Antibody Fv variants against a DUF5634 family protein from Paraliobacillus

A glutamate partway along a helix is the landmark of this site on the target, a DUF5634 family protein from Paraliobacillus. Beside the helix lie strands that present threonines, hydrophobic side chains and lysines. The binder is an antibody Fv whose heavy chain (HC) meets the helix and nearby strand residues, while its light chain (LC) lies mainly over the strands. All structures and binding outcomes here come from a predictive model, and none has been measured.

Target sequence: MKIRMRNQLIENLELSIPQLSNKYHFDSMTTYLAKGQADSLYIGYKITVNTRNYYVYLPFMSYSEEALIPLTPIWTLQSENYKGPSFRGFDHLDNCLDALDQSGKDNSINQAI

Starting Fv: VH: QVQLVQSGAEVKKPGASVKVSCKASGYTFTSYYMHWVRQAPGQGLEYMGWINPNNGNTNYAQKFQGRVTMTRDTSISTVYMEVRRLRSDDTAVYYCATERQQRLVWGQGTLVTVSS VL: DIVMTQSPSSLSASVGDRVTITCRASQNIGDELHWYQHEPGKAPKLLIYAADFLQGGVTSRFSGSGSGTDFTLTISTLQPEDFATYYCLQKFSLLFTFGGGTKVDIK

The predicted pose of the binder on its target:
């Protein structure tokens, strides 16, 4: 069990945005927090590419109000999709972001991530 | 600790311009978008747009396209918001705000009065 | 721009009443709807984030519900300190939009 402090986790994500935004040409990138399945908490980024939202996150369980337990080290890339979400799993954040960046460049070929 | 300090109140005539400053302290200025919101007397909150201080990119609400310009000076951690061709219905308190930890942190507000 | 239609624009209620305020979005915004309490001359105070999360330090009399396009803020037992104007705010788009506000007057 590897406990994470919520505020520190979010701050680390926030502080990484300039470096990631310099590396990738997303329309926007902000931190993301949402309720997940089975009372999990999704924490990561909301990224806009070509007017569409994409969500890149890890799932956590609350140990307390401020302490979280990671449920998996696998990053989820979830696309905004009117017919339902499209999901892909990645071992590392950079692989998630690379896939999203390539999808933006190949918009005519890819449907959703 | 996080603080947004705005420039003082202004009185303008219709047709003029106003430029409001917002100086940030207590956090990494370039990591967080800056938003502008206004509230006219007796009215609700109205979103105006954002600037990314890291690269200067902006996006304005449709109502303000063509009349609003946002800029920043990273050397003094300051954002500027300018409204041109002022009308009497631009009288409002103007707020800057930044989102940290999933919540907005607000400046103290700047009253801009537009009267003939 | 995403339009948020908030109702009612004002209401009067007695201490102890259950108060319900609604917002409707012009498009599906998932759960990216937030509720603020605002007193003139002060910064807005976050009450509920992501549709139904209670902000730390906020009394449990406040609750949120809804997803997609229809959202509700509930005050279970109105107290004198709840006299304020309430706004919904969508953050689905980074071009945020507020609802028109609901002024709650306590009889």

Residues are numbered sequentially along each chain, not by an antibody numbering scheme. Binder residues carry HC or LC, and residues without a prefix belong to the target, whose landmark glutamate is E14. Each variant is compared with the parent sequence, meaning the best design up to that point.

Variant 1. HC T28S + HC Y32D is predicted to be strongly deleterious. Both positions lie in CDR-H1, where the parent's HC T28 rests on L15 and HC Y32 lies against E14 and hydrogen bonds to it. Serine gives up a methyl group, while aspartate replaces an aromatic hydrogen-bond donor with a negative charge near the glutamate. The model cannot place the variant reliably, and this pair alone does not show which swap is responsible.

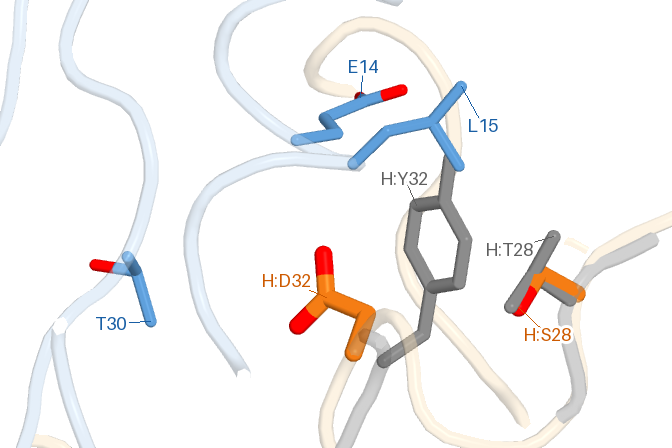
HC T28S + HC Y32D laid onto the parent's pose near target E14, L15 and T30, with old side chains in gray, new ones in orange and target residues in blue. Throughout, dashed lines are the polar contacts of just the one model drawn; a bond that most other predictions lack is treated as absent in the text.

Variant 2. With LC F92N, predicted affinity decreases sharply. In CDR-L3, LC F92 hydrogen bonds through its backbone to K46 and N53 and packs against E80. Asparagine could in principle make the same backbone bonds, yet no dependable pose emerges. This suggests that the ring matters, either as a packing surface or as a support for the loop.

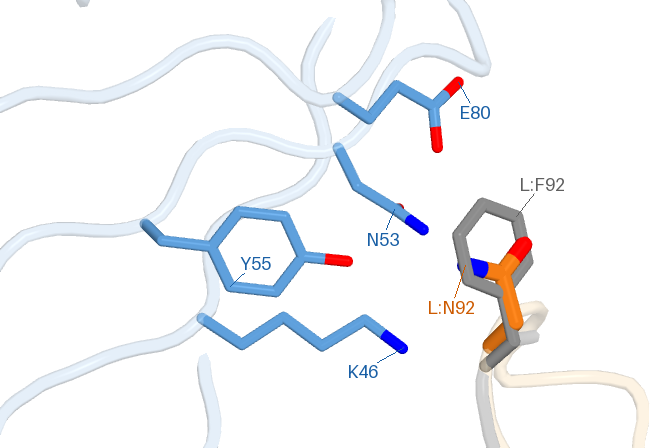
LC F92N with target K46, N53, Y55 and E80.

Variant 3. HC S31Y + LC E32L ranks far worse than the parent sequence. HC S31 in CDR-H1 sits against L15 and P18, where a tyrosine may be too large. LC E32 in CDR-L1 forms a salt bridge with K46 and a hydrogen bond to Y55, and a leucine side chain can do neither. Either swap could explain why the model finds no convincing complex.

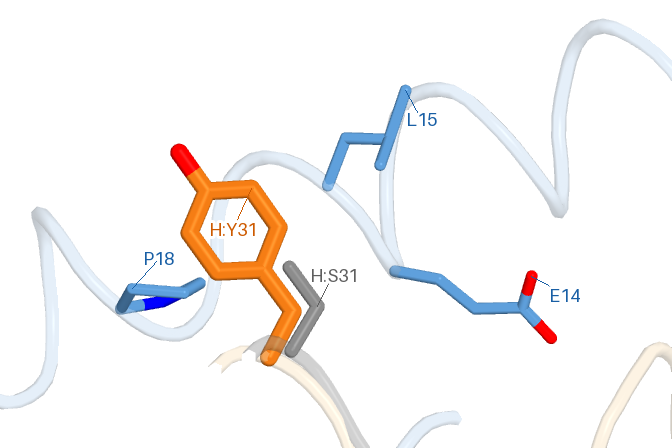
HC S31Y laid onto the parent's pose, with target E14, L15 and P18.

Variant 4. HC Y32D on its own is computed to be highly unfavorable, again without a reliable pose. This swap is therefore enough to produce a loss like that of variant 1, and the effect of HC T28S remains unknown. The likely cause is that the tyrosine's packing and hydrogen bond with E14 give way to a short carboxylate that repels it.

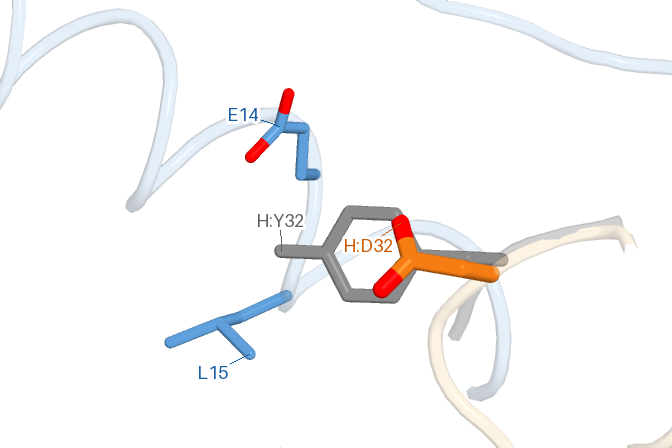
HC Y32D laid onto the parent's pose, with target E14 and L15.

Variant 5. LC F92V makes the Fv much less likely to bind, by the model. Valine keeps the position hydrophobic, but it is short and branched next to the backbone, so it may neither reach E80 nor hold the loop against K46 and N53. The variant has no well-defined placement, and hydrophobicity alone appears insufficient here.

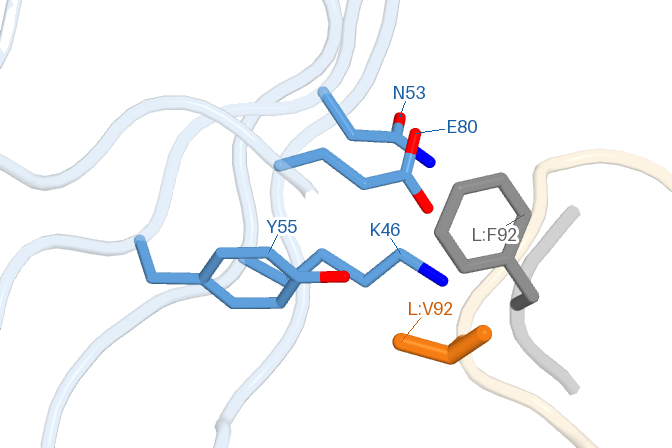
LC F92V with target K46, N53, Y55 and E80.

Variant 6. Predicted affinity decreases steeply with HC S31M. The parent's serine fits against L15 and P18 on the helix, a nonpolar patch that might seem to suit methionine. The model nevertheless settles on no pose. Limited room for a longer side chain is a plausible reason, and it would also fit the tyrosine in variant 3.

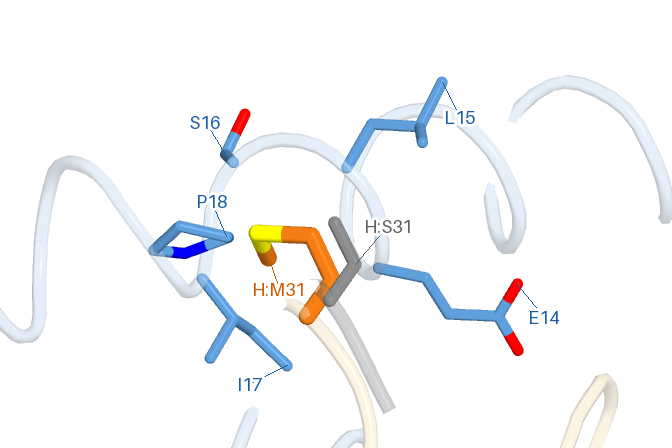
HC S31M laid onto the parent's pose, with target E14, L15, S16, I17 and P18.

Variant 7. LC F92E is predicted to be severely deleterious. A glutamate might pair with nearby K46, but it also brings a negative charge to where the ring meets E80. No trustworthy pose results. Since the uncharged asparagine and valine fare similarly, loss of the ring is a simpler explanation than repulsion alone.

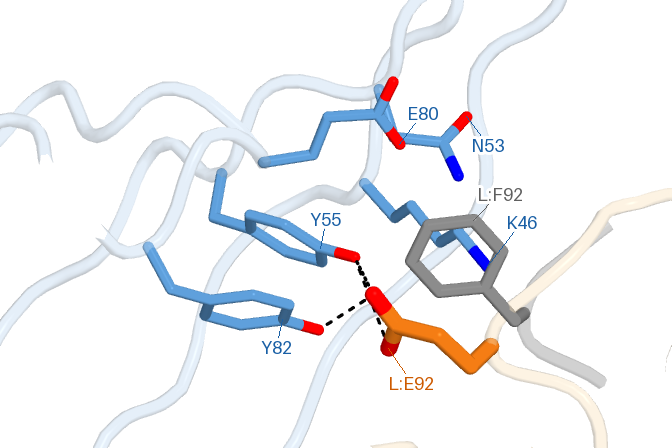
LC F92E with target K46, N53, Y55, E80 and Y82.

Variant 8. HC N54R ranks better and becomes the parent sequence. The asparagine in CDR-H2 touches P18 and hydrogen bonds to N22, whereas arginine keeps the N22 bond and lies against S21. CDR-H1 adjusts too: HC T28 moves from L15 to P18, and HC Y32 picks up I17. HC Y33 leaves T30 and trades its hydrogen bond from the backbone of M29 to that of D27. A long, flexible donor seems to suit this polar end of the helix, although the benefit may come from the wider rearrangement.

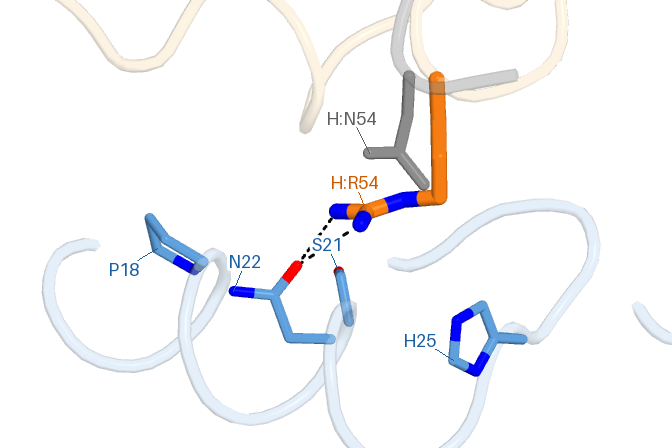
HC N54R, with the old binder laid onto the new pose, near target P18, S21, N22 and H25.

Variant 9. HC R54Y is computed to be unfavorable, so the arginine stays. Tyrosine packs against P18 and N22 but makes no hydrogen bond to N22, and the pose shifts. HC Y33 returns to M29 and T30, HC S31 regains L15, and the contacts of HC T28 with P18 and HC Y32 with I17 disappear. Much of the previous rearrangement is undone, which suggests that a rigid ring cannot support it as arginine does.

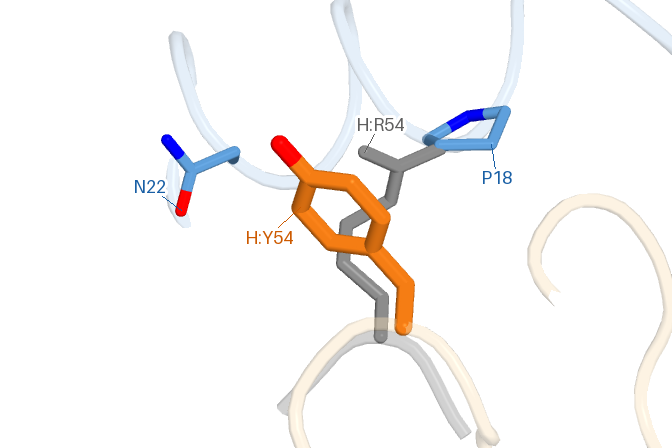
HC R54Y, with the old binder laid onto the new pose, near target P18 and N22.

Variant 10. With HC R100S, the Fv is far less likely to bind, by the model. In the parent, this CDR-H3 arginine lies along E14 and forms a salt bridge with it. Serine has neither the reach nor the charge, and the complex can no longer be modelled with confidence. Together with HC Y32D, this points to E14 as an anchor that needs complementary partners.

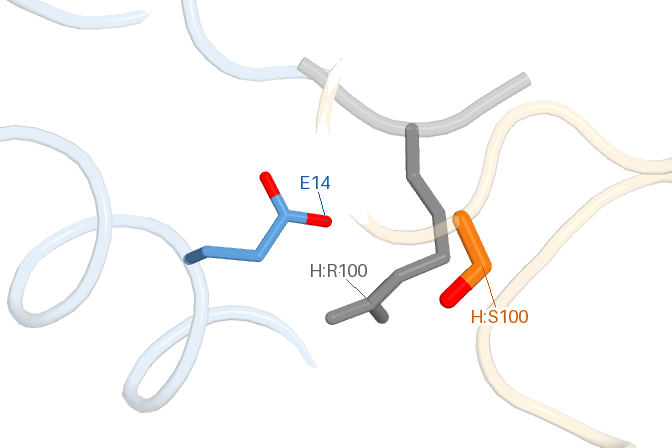
HC R100S laid onto the parent's pose, with target E14.

Variant 11. HC R54W + LC F92T ranks much worse. Tryptophan replaces the arginine that meets S21 and N22, and threonine removes the ring beside E80. There is no reliable pose to inspect. The earlier results make both swaps suspect, but their effects cannot be separated here.

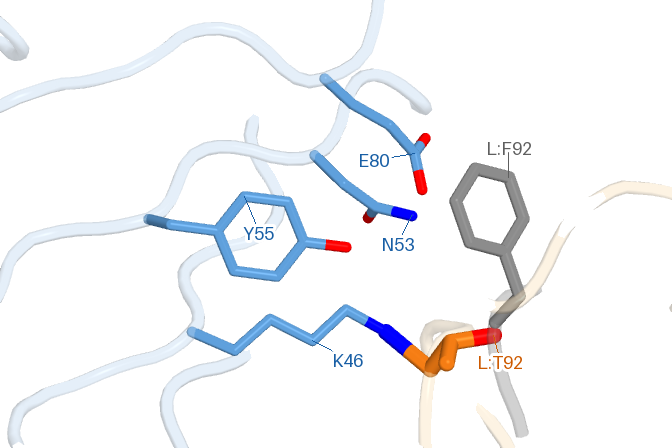
LC F92T with target K46, N53, Y55 and E80.

Variant 12. HC Y33W is predicted to be neutral and is not carried forward. Like tyrosine, tryptophan at this CDR-H1 position hydrogen bonds to the D27 backbone and packs on D27 and S28, and it also reaches T48. HC N52 gains a bond to the D27 backbone, and HC R54 leaves S21 and N22 to lie against H25 and bond to its backbone. HC S31 loses P18. The gains and losses appear to cancel.

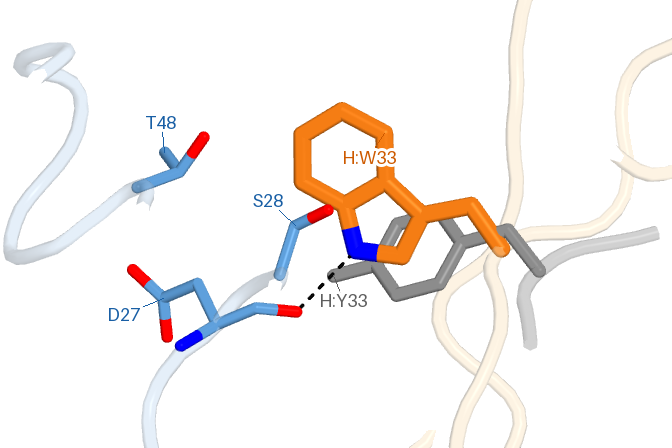
HC Y33W with target D27, S28 and T48.

Variant 13. LC N28Y ranks about level with the parent sequence, which is retained. The asparagine in CDR-L1 has no consistent contact with the target, and the tyrosine only grazes E80, so the position is probably too peripheral to contribute. The hydrogen bond from HC R54 to N22 also disappears, hinting that this particular bond is dispensable.

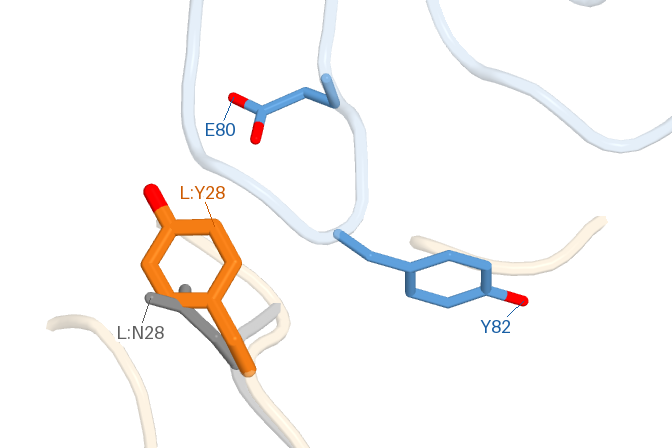
LC N28Y with target E80 and Y82.

Variant 14. Predicted affinity increases with HC Q101L + LC F53I, and both swaps enter the parent sequence. In CDR-H3, leucine keeps the glutamine's packing on I10 and E14, adds E11, and bonds to E14 through its backbone. It plausibly suits I10 and the aliphatic stems of the glutamates. In CDR-L2, isoleucine retains L33, A34 and K35 but gives up L41. Around them, HC Q102 packs on T31, LC A50 meets A34 and LC Y49 hydrogen bonds to R6, while LC D52 loses its salt bridge with K35. Neither swap is tested alone, so the credit belongs to the pair.

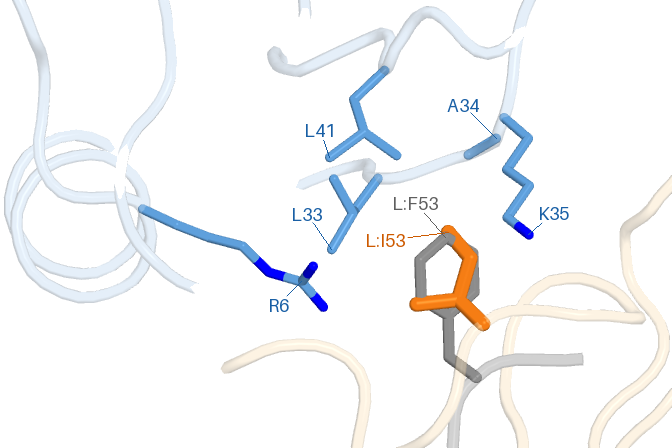
LC F53I with target R6, L33, A34, K35 and L41.

Variant 15. HC S31M, now in the updated parent, is computed to be strongly unfavorable. This time a pose is available: methionine touches P18 just as serine does, and HC R54 gains a hydrogen bond to the S21 backbone. These contacts do not explain the drop. Its recurrence in a different background does strengthen the case for keeping serine.

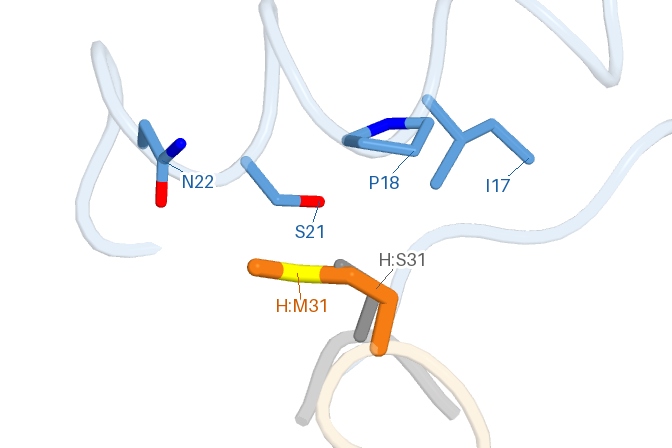
HC S31M with target I17, P18, S21 and N22.

Variant 16. HC N52T ranks far worse. Asparagine and threonine at this CDR-H2 position both make only glancing contact with D27, and the differences appear elsewhere. HC Y32 and HC R100 stop packing against E14, and HC L101 loses E11. The asparagine may help hold the heavy-chain loops in a shape that fits the helix, a role the branched threonine would fill poorly.

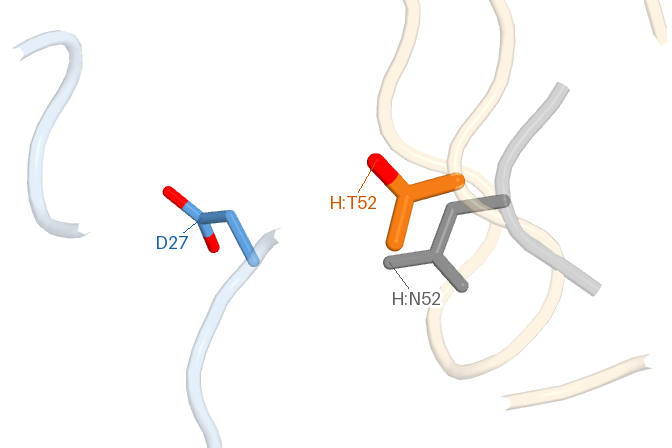
HC N52T with target D27.

Variant 17. HC Y33L is predicted to be beneficial and is kept. Leucine gives up the tyrosine's hydrogen bond to the D27 backbone and only brushes D27 and S28, while HC E99 in CDR-H3 comes to rest against T30. The smaller side chain may let that loop settle onto the strand, though the contacts do not establish this. With tryptophan neutral despite its extra reach, direct contact from this position seems to count for little.

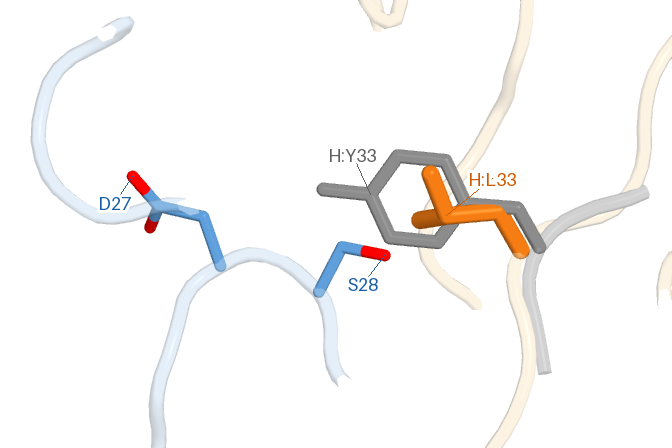
HC Y33L with target D27 and S28.

The best design is variant 17, which carries HC Y33L + HC N54R + HC Q101L + LC F53I. It ranks far better than the starting Fv, and its interface is predicted with confidence.

Final Fv: VH: QVQLVQSGAEVKKPGASVKVSCKASGYTFTSYLMHWVRQAPGQGLEYMGWINPRNGNTNYAQKFQGRVTMTRDTSISTVYMEVRRLRSDDTAVYYCATERLQRLVWGQGTLVTVSS VL: DIVMTQSPSSLSASVGDRVTITCRASQNIGDELHWYQHEPGKAPKLLIYAADILQGGVTSRFSGSGSGTDFTLTISTLQPEDFATYYCLQKFSLLFTFGGGTKVDIK

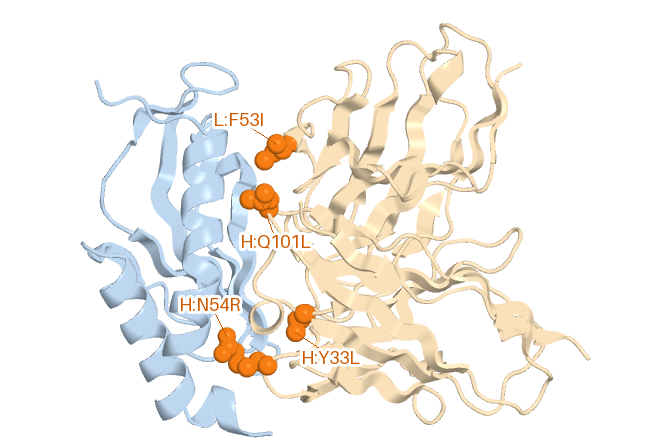
The whole final complex, with the target in pale blue, the binder in pale orange and side chains that differ from the start as orange spheres.

On the helix, the predictions favor surrounding E14 with an aromatic hydrogen-bond donor at HC Y32 and a positive charge at HC R100. They also favor HC L101 over I10 and E11 together with LC I53 over L33, A34 and K35, which are supported only as a pair. Serine is preferred at HC 31 against P18, and a long, flexible arginine at HC 54, which ends up against H25. Near D27, the model prefers asparagine at HC 52 and leucine over the aromatics tried at HC 33.

Across the strands, the predictions favor phenylalanine at LC 92, beside E80 with its backbone bonded to K46 and N53. LC E32 pairs with K46 and Y55, LC Y49 with R6, and HC Q102 with T31, although none of these is tested in isolation. By the model, the changes to avoid are an acid at HC 32, loss of the HC 100 arginine, bulk at HC 31, threonine at HC 52, a ring at HC 54 and removal of the ring at LC 92.